# An antibody Fv against a Cyanophyceae ATPase

The target is an ATPase from Cyanophyceae: MDVNEVLQFVDRLVFEQTGKHLDDVQKAIVEGTWQRQTYDNIAHECHVNKNYASDVGAELWQLLSQALGEDIKKTNFRSTLERVYIESSCLSRLSKLF

The starting Fv, numbered sequentially along each chain: VH: QVQLVQSGAEVKKPGASVKVSCKASGYFIFTSKFHWVRQAPGQGLEYMGWIRFLNGKTNYAQKFQGRVTMTRDTSISTVYMEVRRLRSDDTAVYYCATGGNFLAVWGQGTLVTVSS VL: DIVMTQSPSSLSASVGDRVTITCRASQNINDRLHWYQHEPGKAPKLLIYAADKLEGGVTSRFSGSGSGTDFTLTISTLQPEDFATYYCLQSYSSISTFGGGTKVDIK

Computed backbone of the complex, before any changes:
């Protein structure tokens, strides 16, 4: 699963919850968290305050937790999505939908 | 584009059960919720609950707790909704819907008639 | 459960009229309010999602507004094909709820 696939998957989940697509800060948080970057690094790359990046991240994890029915945080984001991707790939192969 | 095709109309006696199917086609559905909504004759739309296809997790409106069961079969991209201990006031058209929490895509509806 | 109070329950209007329909939520639901058109014998059709966003393929005669507890669906210029029942739905809580519906009859 590459970062573009992660962005598309997260964007779909957020859209299904909120009716809104990821904004640039949210995309940077998804991409940076996938690459194991800190909020300091992510905020620097986006030219935003670290606390703002952390707040946007917290809201994003809450939205993903609601969408997937699991407790998602920055620390478990990648491992959770890797597992869900494997499960989705198995379901797709059986159903021929993916 | 997603299509939802539901099973055909059913006639049941009070006390029986009914199980309505909803097959998704032409679209990826693994992370979607599937919602069930009904409309009794002369009444408004009534939300029943949802099932998350990926993990089978469900949540039911309080009115239907204990009488409704939603399930899915991942091998054929199908969700099911079962109502047990049917009463005459369960006569309704039953709809499945998906497309996020906005219910953007709907099945054609399944008429369930409960009569003695 | 969040109660959605929809007004009016029915109305009659002429082709060309501006029609407004309201929904009030029993608590703050942010913008998690959606509007549907339902014709007898057909499945409901999504018109407006997230309070004010027009669903693809829906005529721009329909518009939505509001946030928090008070929401409005507007039909700017009523057409014969707009004869239907309209519903609001909240998706803020894990269990969604519909309003009671508004039947629009064309004079």
């Amino acid at each position: 699963m590459d970062v573009n696939e992660v962005l598309q998957f997260v964007d779909r989940l957020v859209f299904e919850q909120t009716g809104k697509h990821l904004d640039d800060v949210q995309k940077a948080i998804v991409e940076g968290t996938w690459q194991r970057q800190t909020y300091d690094n992510i905020a620097h790359e986006c030219h935003v305050n670290k606390n703002y990046a952390s707040d946007v991240g917290a809201e994003l994890w809450q939205l993903l937790s609601q969408a997937l029915g699991e407790d998602i945080k920055k620390t478990n984001f990648r491992s959770t999505l890797e597992r869900v991707y494997i499960e989705s790939s198995c379901l797709s192969r059986l159903s021929k939908l993916f | 584009q997603v299509q939802l095709v539901q099973s055909g109309a059913e006639v049941k006696k009070p006390g029986a059960s009914v199980k309505v199917s909803c097959k998704a086609s032409g679209y990826f559905i693994f992370t979607s919720k599937f919602h069930w909504v009904r409309q009794a004759p002369g009444q408004g739309l009534e939300y029943m609950g949802w099932i998350r296809f990926l993990n089978g997790k469900t949540n039911y409106a309080q009115k239907f707790q204990g009488r409704v069961t939603m399930t899915r079969d991942t091998s054929i991209s199908t969700v099911y909704m079962e109502v047990r201990r049917l009463r005459s006031d369960d006569t309704a058209v039953y709809y499945c819907a998906t497309g996020g929490n906005f219910l953007a895509v709907w099945g054609q509806g399944t008429l369930v008639t409960v009569s003695s | 459960d969040i109660v959605m109070t929809q007004s009016p329950s029915s109305l009659s209007a002429s082709v060309g009229d501006r029609v407004t329909i309201t929904c009030r939520a029993s608590q703050n639901i942010n913008d998690r309010l959606h509007w549907y058109q339902h014709e007898p014998g057909k499945a409901p059709k999504l018109l407006i999602y997230a309070a004010d966003k027009l669903e693809g393929g829906v005529t721009s005669r329909f518009s939505g507004s509001g946030s928090g507890t008070d929401f409005t669906l507007t039909i700017s210029t009523l057409q014969p094909e707009d004869f239907a029942t309209y519903y609001c739905l909240q998706s803020y809580s894990s269990i969604s709820t519909f309003g009671g519906g508004t039947k629009v009859d064309i004079k």

All structures and binding effects here are predicted by computation, not measured.

## CDR-H1, CDR-H3 and their neighbours

With heavy-chain F30Y/F102Y and light-chain Y49Q in place, the binder is predicted to fall far short of the starting design. Originally, heavy-chain F30 lies against target S88, L91 and S92, while heavy-chain F102 and light-chain Y49 cover target F15 and G19. The variant has no reliable pose, so no single substitution can be blamed.

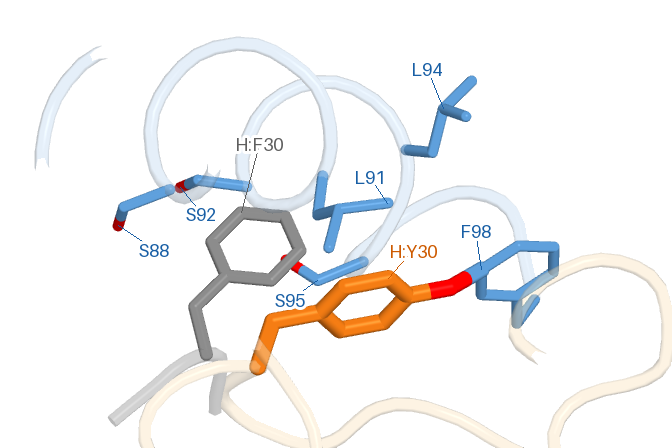
Heavy-chain F30Y near target S88, L91 and S92, with the old side chain gray, the new one orange and target residues blue. The close-ups each come from a single predicted structure, whose polar contacts are dashed; the discussion ignores those that don't recur across predictions.

If we introduce heavy-chain F102W, we expect looser binding. The complex cannot be modelled with confidence, perhaps because the larger indole fits poorly where phenylalanine meets target F15 and G19.

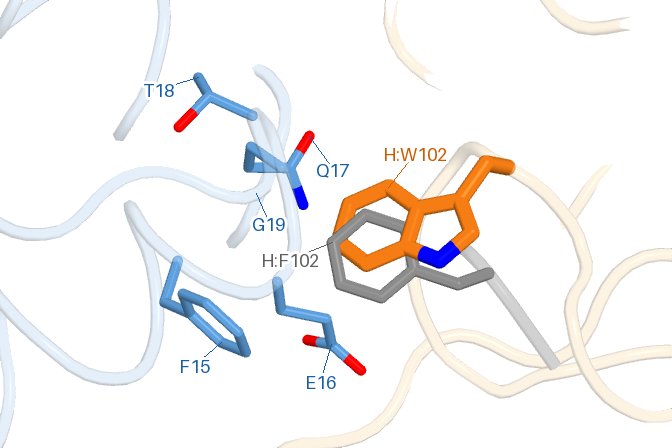
Heavy-chain F102W near target F15 and G19.

Relative to the starting design, heavy-chain F30H/S32A leaves the predicted association about the same. Histidine keeps only the contact with target S92, and alanine loses the serine's glancing touch on target R12 and E16. The pose shifts, parting light-chain Y49 from target G19. A new salt bridge from heavy-chain R52 to target E16 and a hydrogen bond from heavy-chain N55 to target E70 may compensate. Neither substitution is kept.

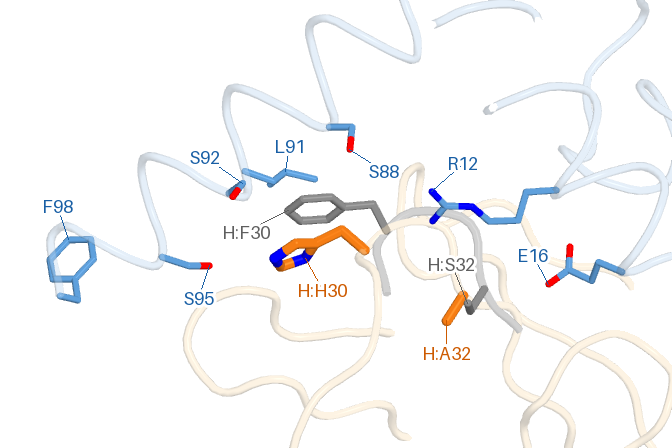
Heavy-chain F30H/S32A near target R12, E16 and S92.

The variant containing heavy-chain S32M and light-chain R32K/A50Y is computed to bind more loosely. The original serine grazes target R12 and E16, while the arginine rests on target T18 and the alanine brushes it. Enlarging the small residues may crowd the interface, but there is no dependable pose to confirm this.

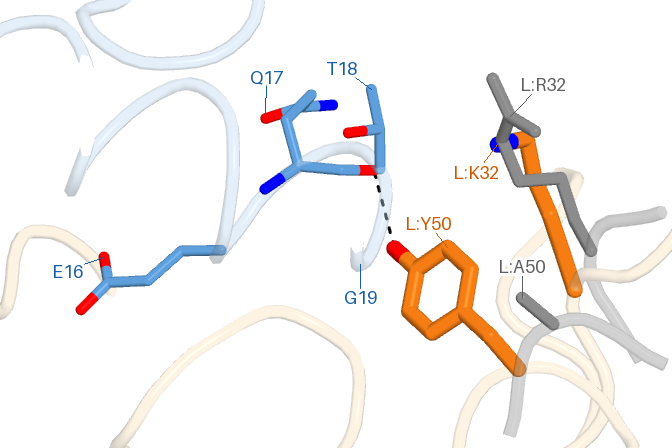
Light-chain R32K/A50Y near target Q17, T18 and G19.

With heavy-chain I29L/F30L/R52Y in place, the modelled binder roughly matches the starting design. Heavy-chain L29 now reaches target R12 and E16, and heavy-chain L30 preserves the phenylalanine's contacts. Like the arginine it replaces, the tyrosine hydrogen-bonds to the target backbone, now at Q66 and G69 instead of Q66 and A67. The added contacts bring no clear benefit, and the variant is set aside.

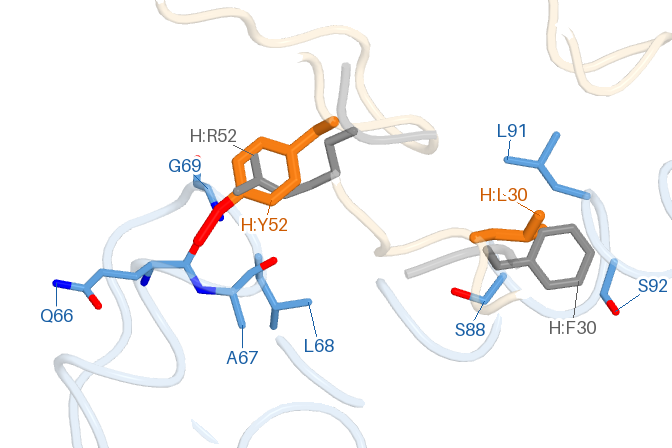
Heavy-chain F30L/R52Y near target Q66, G69, S88 and L91.

Introducing heavy-chain T31Y gives looser predicted binding. Tyrosine retains the threonine's contact with target F9 and adds target S88, so the contacts do not explain the decline.

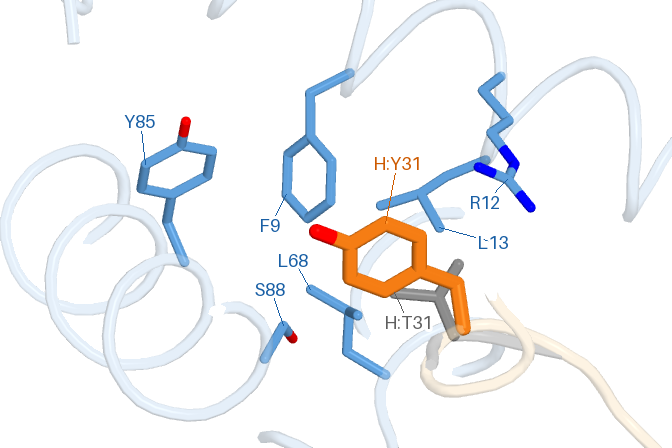
Heavy-chain T31Y near target F9 and S88.

Relative to the starting design, heavy-chain F28L/F102Q with light-chain Y49D greatly weakens the computed association. Heavy-chain F28 only skims target R12, S88 and L97, but the other substitutions replace both rings over target F15 and G19 with polar groups. Losing that nonpolar cover is a plausible cause, although no trustworthy pose emerges.

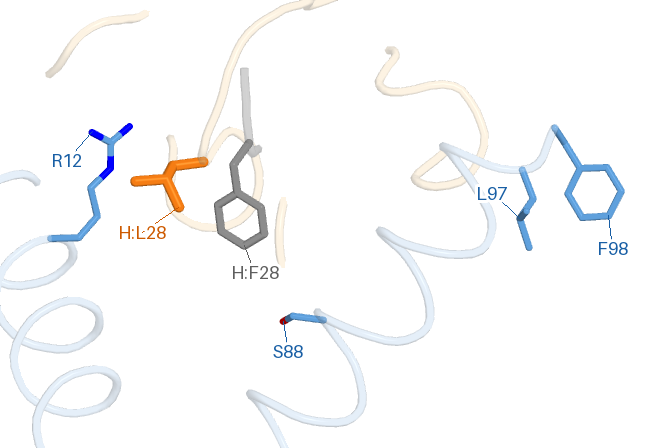
Heavy-chain F28L near target R12, S88 and L97.

The variant containing heavy-chain F102I alone is predicted to bind far more loosely. Its placement on the target is uncertain. Isoleucine is nonpolar but branched, which suggests that target F15 and G19 favor the flat shape of phenylalanine as well as its hydrophobicity.

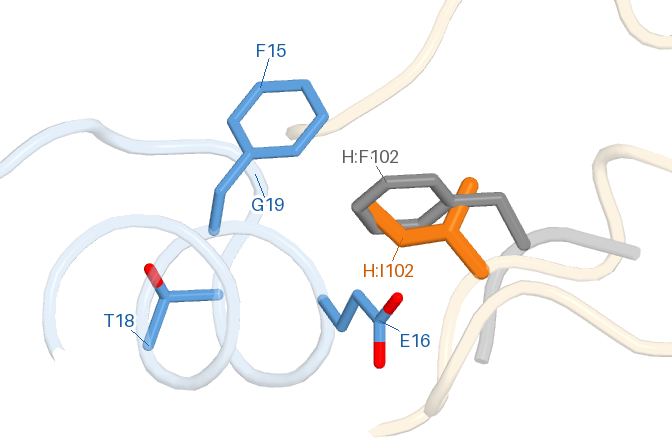
Heavy-chain F102I near target F15 and G19.

With heavy-chain F28Y/F30Y in place, the binder is expected to outbind the starting design. Heavy-chain Y28 settles against target R12, which phenylalanine only grazes. Heavy-chain Y30 keeps the old packing and adds hydrogen bonds to target S95 and the backbone of target L91. Tyrosine, a ring with a hydroxyl, seems suited to this partly polar surface, though neither substitution is isolated. This becomes the best design so far.

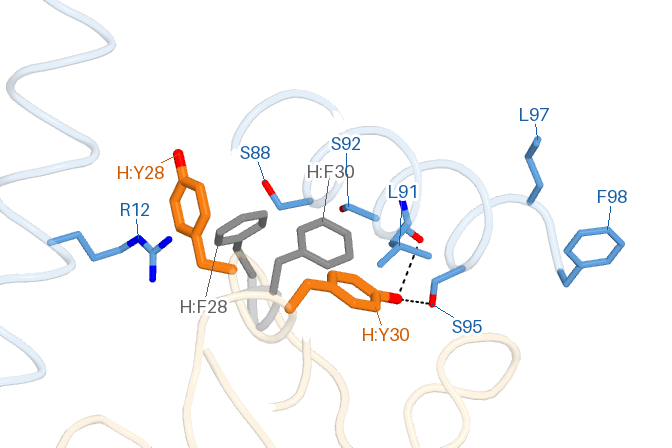
Heavy-chain F28Y/F30Y near target R12, L91 and S95.

If we add heavy-chain T31I/F102I and light-chain Y49S to that design, we expect looser binding. Heavy-chain I31 keeps target F9 and gains target L13, but gives up the threonine's hydrogen bond to target R12. Heavy-chain I102 does sit on target F15 and G19 in this setting, while light-chain S49 loses the former and hardly reaches the latter. Any of the substitutions could contribute.

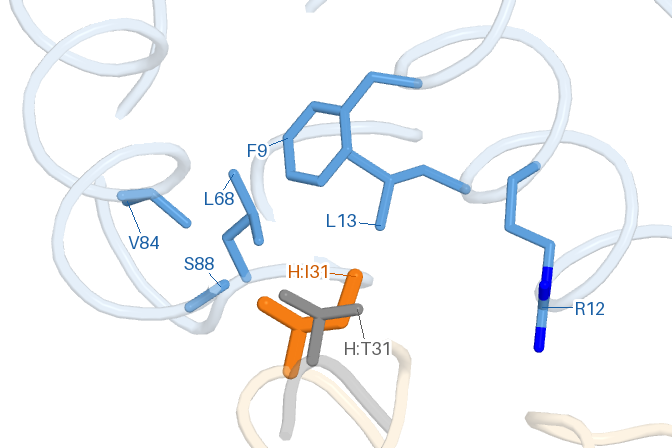
Heavy-chain T31I near target F9, R12 and L13.

Relative to the best design so far, heavy-chain F102Y sharply weakens the predicted association. Phenylalanine here contacts target F15, E16 and G19, and adding just a hydroxyl leaves no credible pose. The site may lack room or a partner for that group, which could also account for the first variant's result.

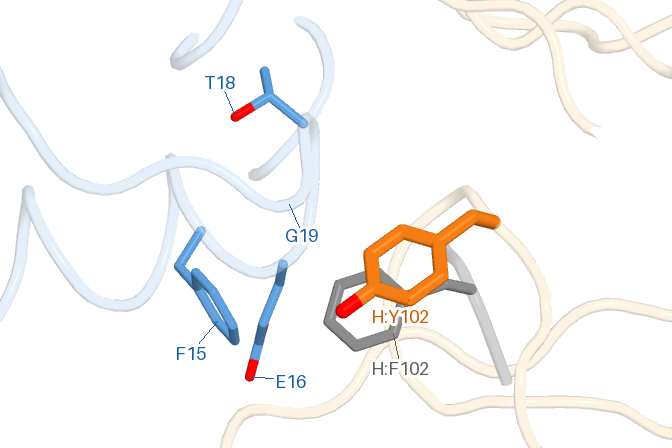
Heavy-chain F102Y near target F15, E16 and G19.

## CDR-H2 and the surrounding loops

The variant containing heavy-chain L54R is computed to bind far more tightly. Leucine simply rests against target V84 and E87, whereas arginine forms salt bridges with target E70 and E87 and a hydrogen bond to the backbone of target L68. Pairing with these acids apparently outweighs the nearby positive charge of target R83. Heavy-chain Y30 also trades its hydrogen bond to target S95 for one to target E87. The substitution is carried forward.

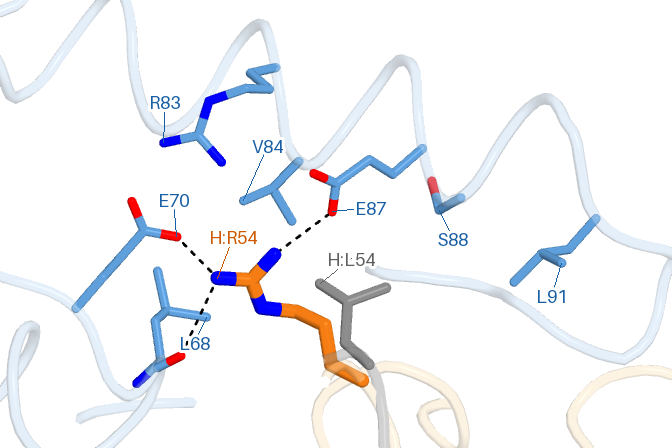
Heavy-chain L54R near target L68, E70, R83 and E87.

With heavy-chain G26S/R54S and light-chain D31N in place, the binder is predicted to trail the best design so far by a wide margin. Heavy-chain G26 has no stable target contact, but the other substitutions remove the charges that pair heavy-chain R54 with target E70 and E87, and light-chain D31 with target K20. Those losses are the likely cause, though the pose is unresolved.

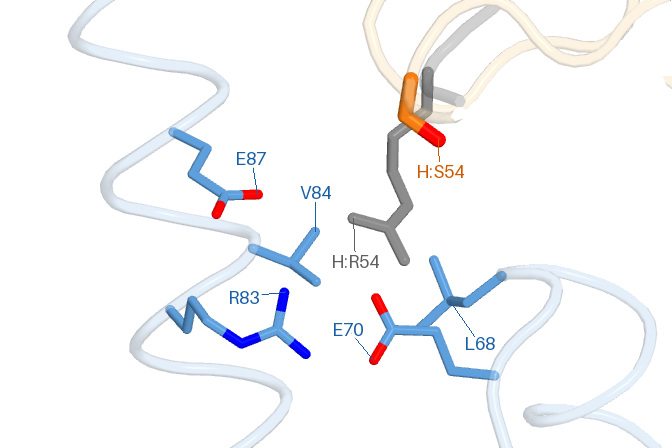
Heavy-chain R54S near target E70 and E87.

Introducing heavy-chain F102R and light-chain D31Y/R32K gives much looser modelled binding. Heavy-chain R102 holds target F15 but loses target E16 and G19. Light-chain Y31 replaces the salt bridge to target K20 with simple packing, and light-chain K32 lets go of target T18. Poorer fit and lost charge pairing may both matter.

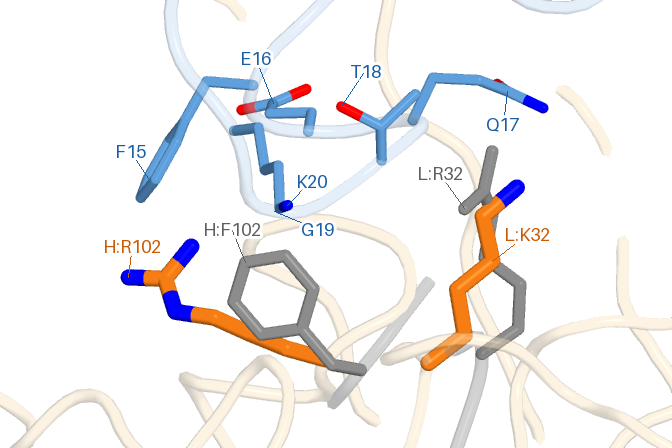
Heavy-chain F102R and light-chain R32K near target F15, T18 and K20.

Relative to the best design so far, heavy-chain Y28L/R54N/G100D greatly weakens the expected association. It removes a ring lying against target R12, L97 and F98, takes away the arginine bridging target E70 and E87, and puts an acid near target E16. Each could hurt, and no convincing pose is available to separate them.

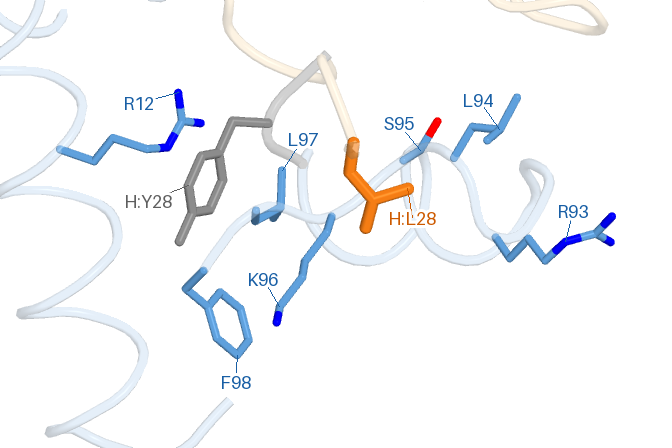
Heavy-chain Y28L, laid onto the earlier design's pose, near target R12, L97 and F98.

## CDR-H3, CDR-H2 and the light-chain loops

The variant containing heavy-chain G100M is predicted to bind far more loosely. Glycine scarcely meets target E16, while methionine presses against target E16 and A67. Meanwhile heavy-chain Y28 loses target F98. The added bulk may disturb the loop or the seating of the Fv, but the contacts hardly explain so large a drop.

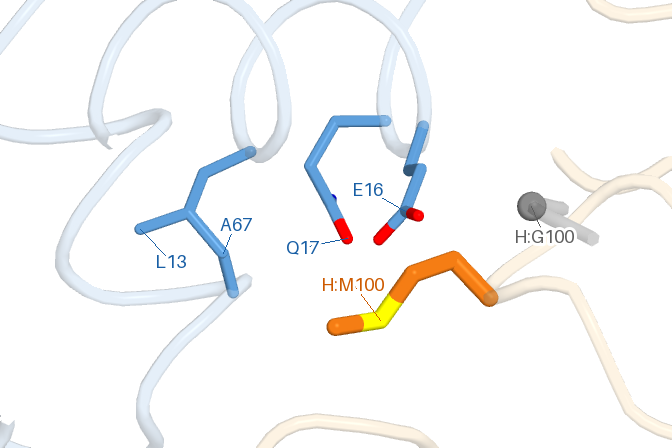
Heavy-chain G100M near target E16 and A67.

With heavy-chain R52L and light-chain R32L/K53R in place, the binder is computed to outbind the best design so far. Heavy-chain L52 gives up hydrogen bonds to the target backbone at Q66 and A67, while heavy-chain N55 gains one at target L68. Light-chain L32 stays on target T18 without placing a positive charge near target K20. Light-chain R53 leans on that lysine and hydrogen-bonds to the backbone of target G19, both of which its predecessor only brushes. Less repulsion and closer contact may help, but the credit belongs to the set, which is kept.

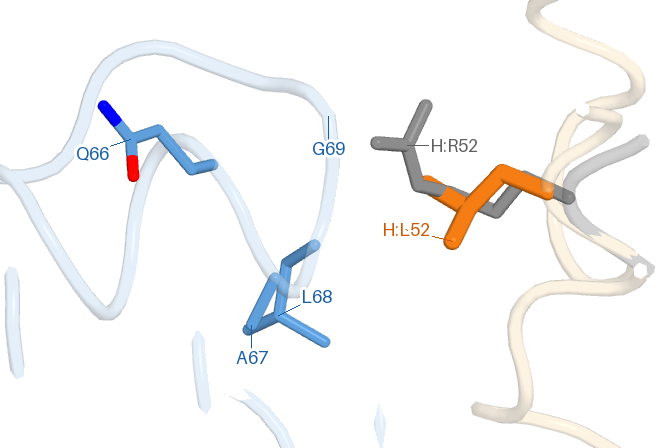
Heavy-chain R52L near target Q66, A67, L68 and G69.

## The whole interface

The best design overall carries heavy-chain F28Y/F30Y/R52L/L54R and light-chain R32L/K53R. Its interface is modelled with confidence, and it is predicted to bind far better than the start.

Its sequence: VH: QVQLVQSGAEVKKPGASVKVSCKASGYYIYTSKFHWVRQAPGQGLEYMGWILFRNGKTNYAQKFQGRVTMTRDTSISTVYMEVRRLRSDDTAVYYCATGGNFLAVWGQGTLVTVSS VL: DIVMTQSPSSLSASVGDRVTITCRASQNINDLLHWYQHEPGKAPKLLIYAADRLEGGVTSRFSGSGSGTDFTLTISTLQPEDFATYYCLQSYSSISTFGGGTKVDIK

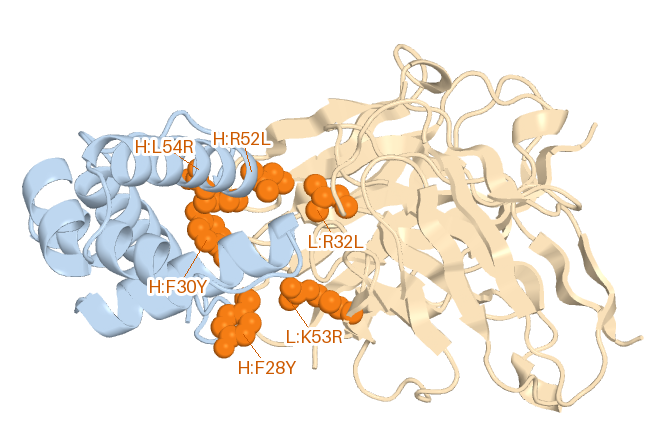
The final complex, with the target pale blue, the binder pale orange and side chains that differ from the start as orange spheres.

The predictions most clearly favor arginine at heavy-chain 54, facing target E70 and E87, and phenylalanine at heavy-chain 102, over target F15 and G19. They also favor tyrosines together at heavy-chain 28 and 30, offering packing near target R12 and L91 and a hydrogen bond to target E87. Heavy-chain N101 hydrogen-bonds to target E16 and Q17, although no alternative is tested.

On the light chain, where evidence comes only from combined substitutions, the favored pattern is an acid at 31 for target K20, an uncharged nonpolar residue at 32 for target T18, an aromatic ring at 49 for target F15, and arginine at 53 for the backbone of target G19.

The predictions argue against removing the salt bridges, adding bulk such as tyrosine at heavy-chain 31 or methionine at heavy-chain 100, and replacing heavy-chain F102, even with another aromatic residue.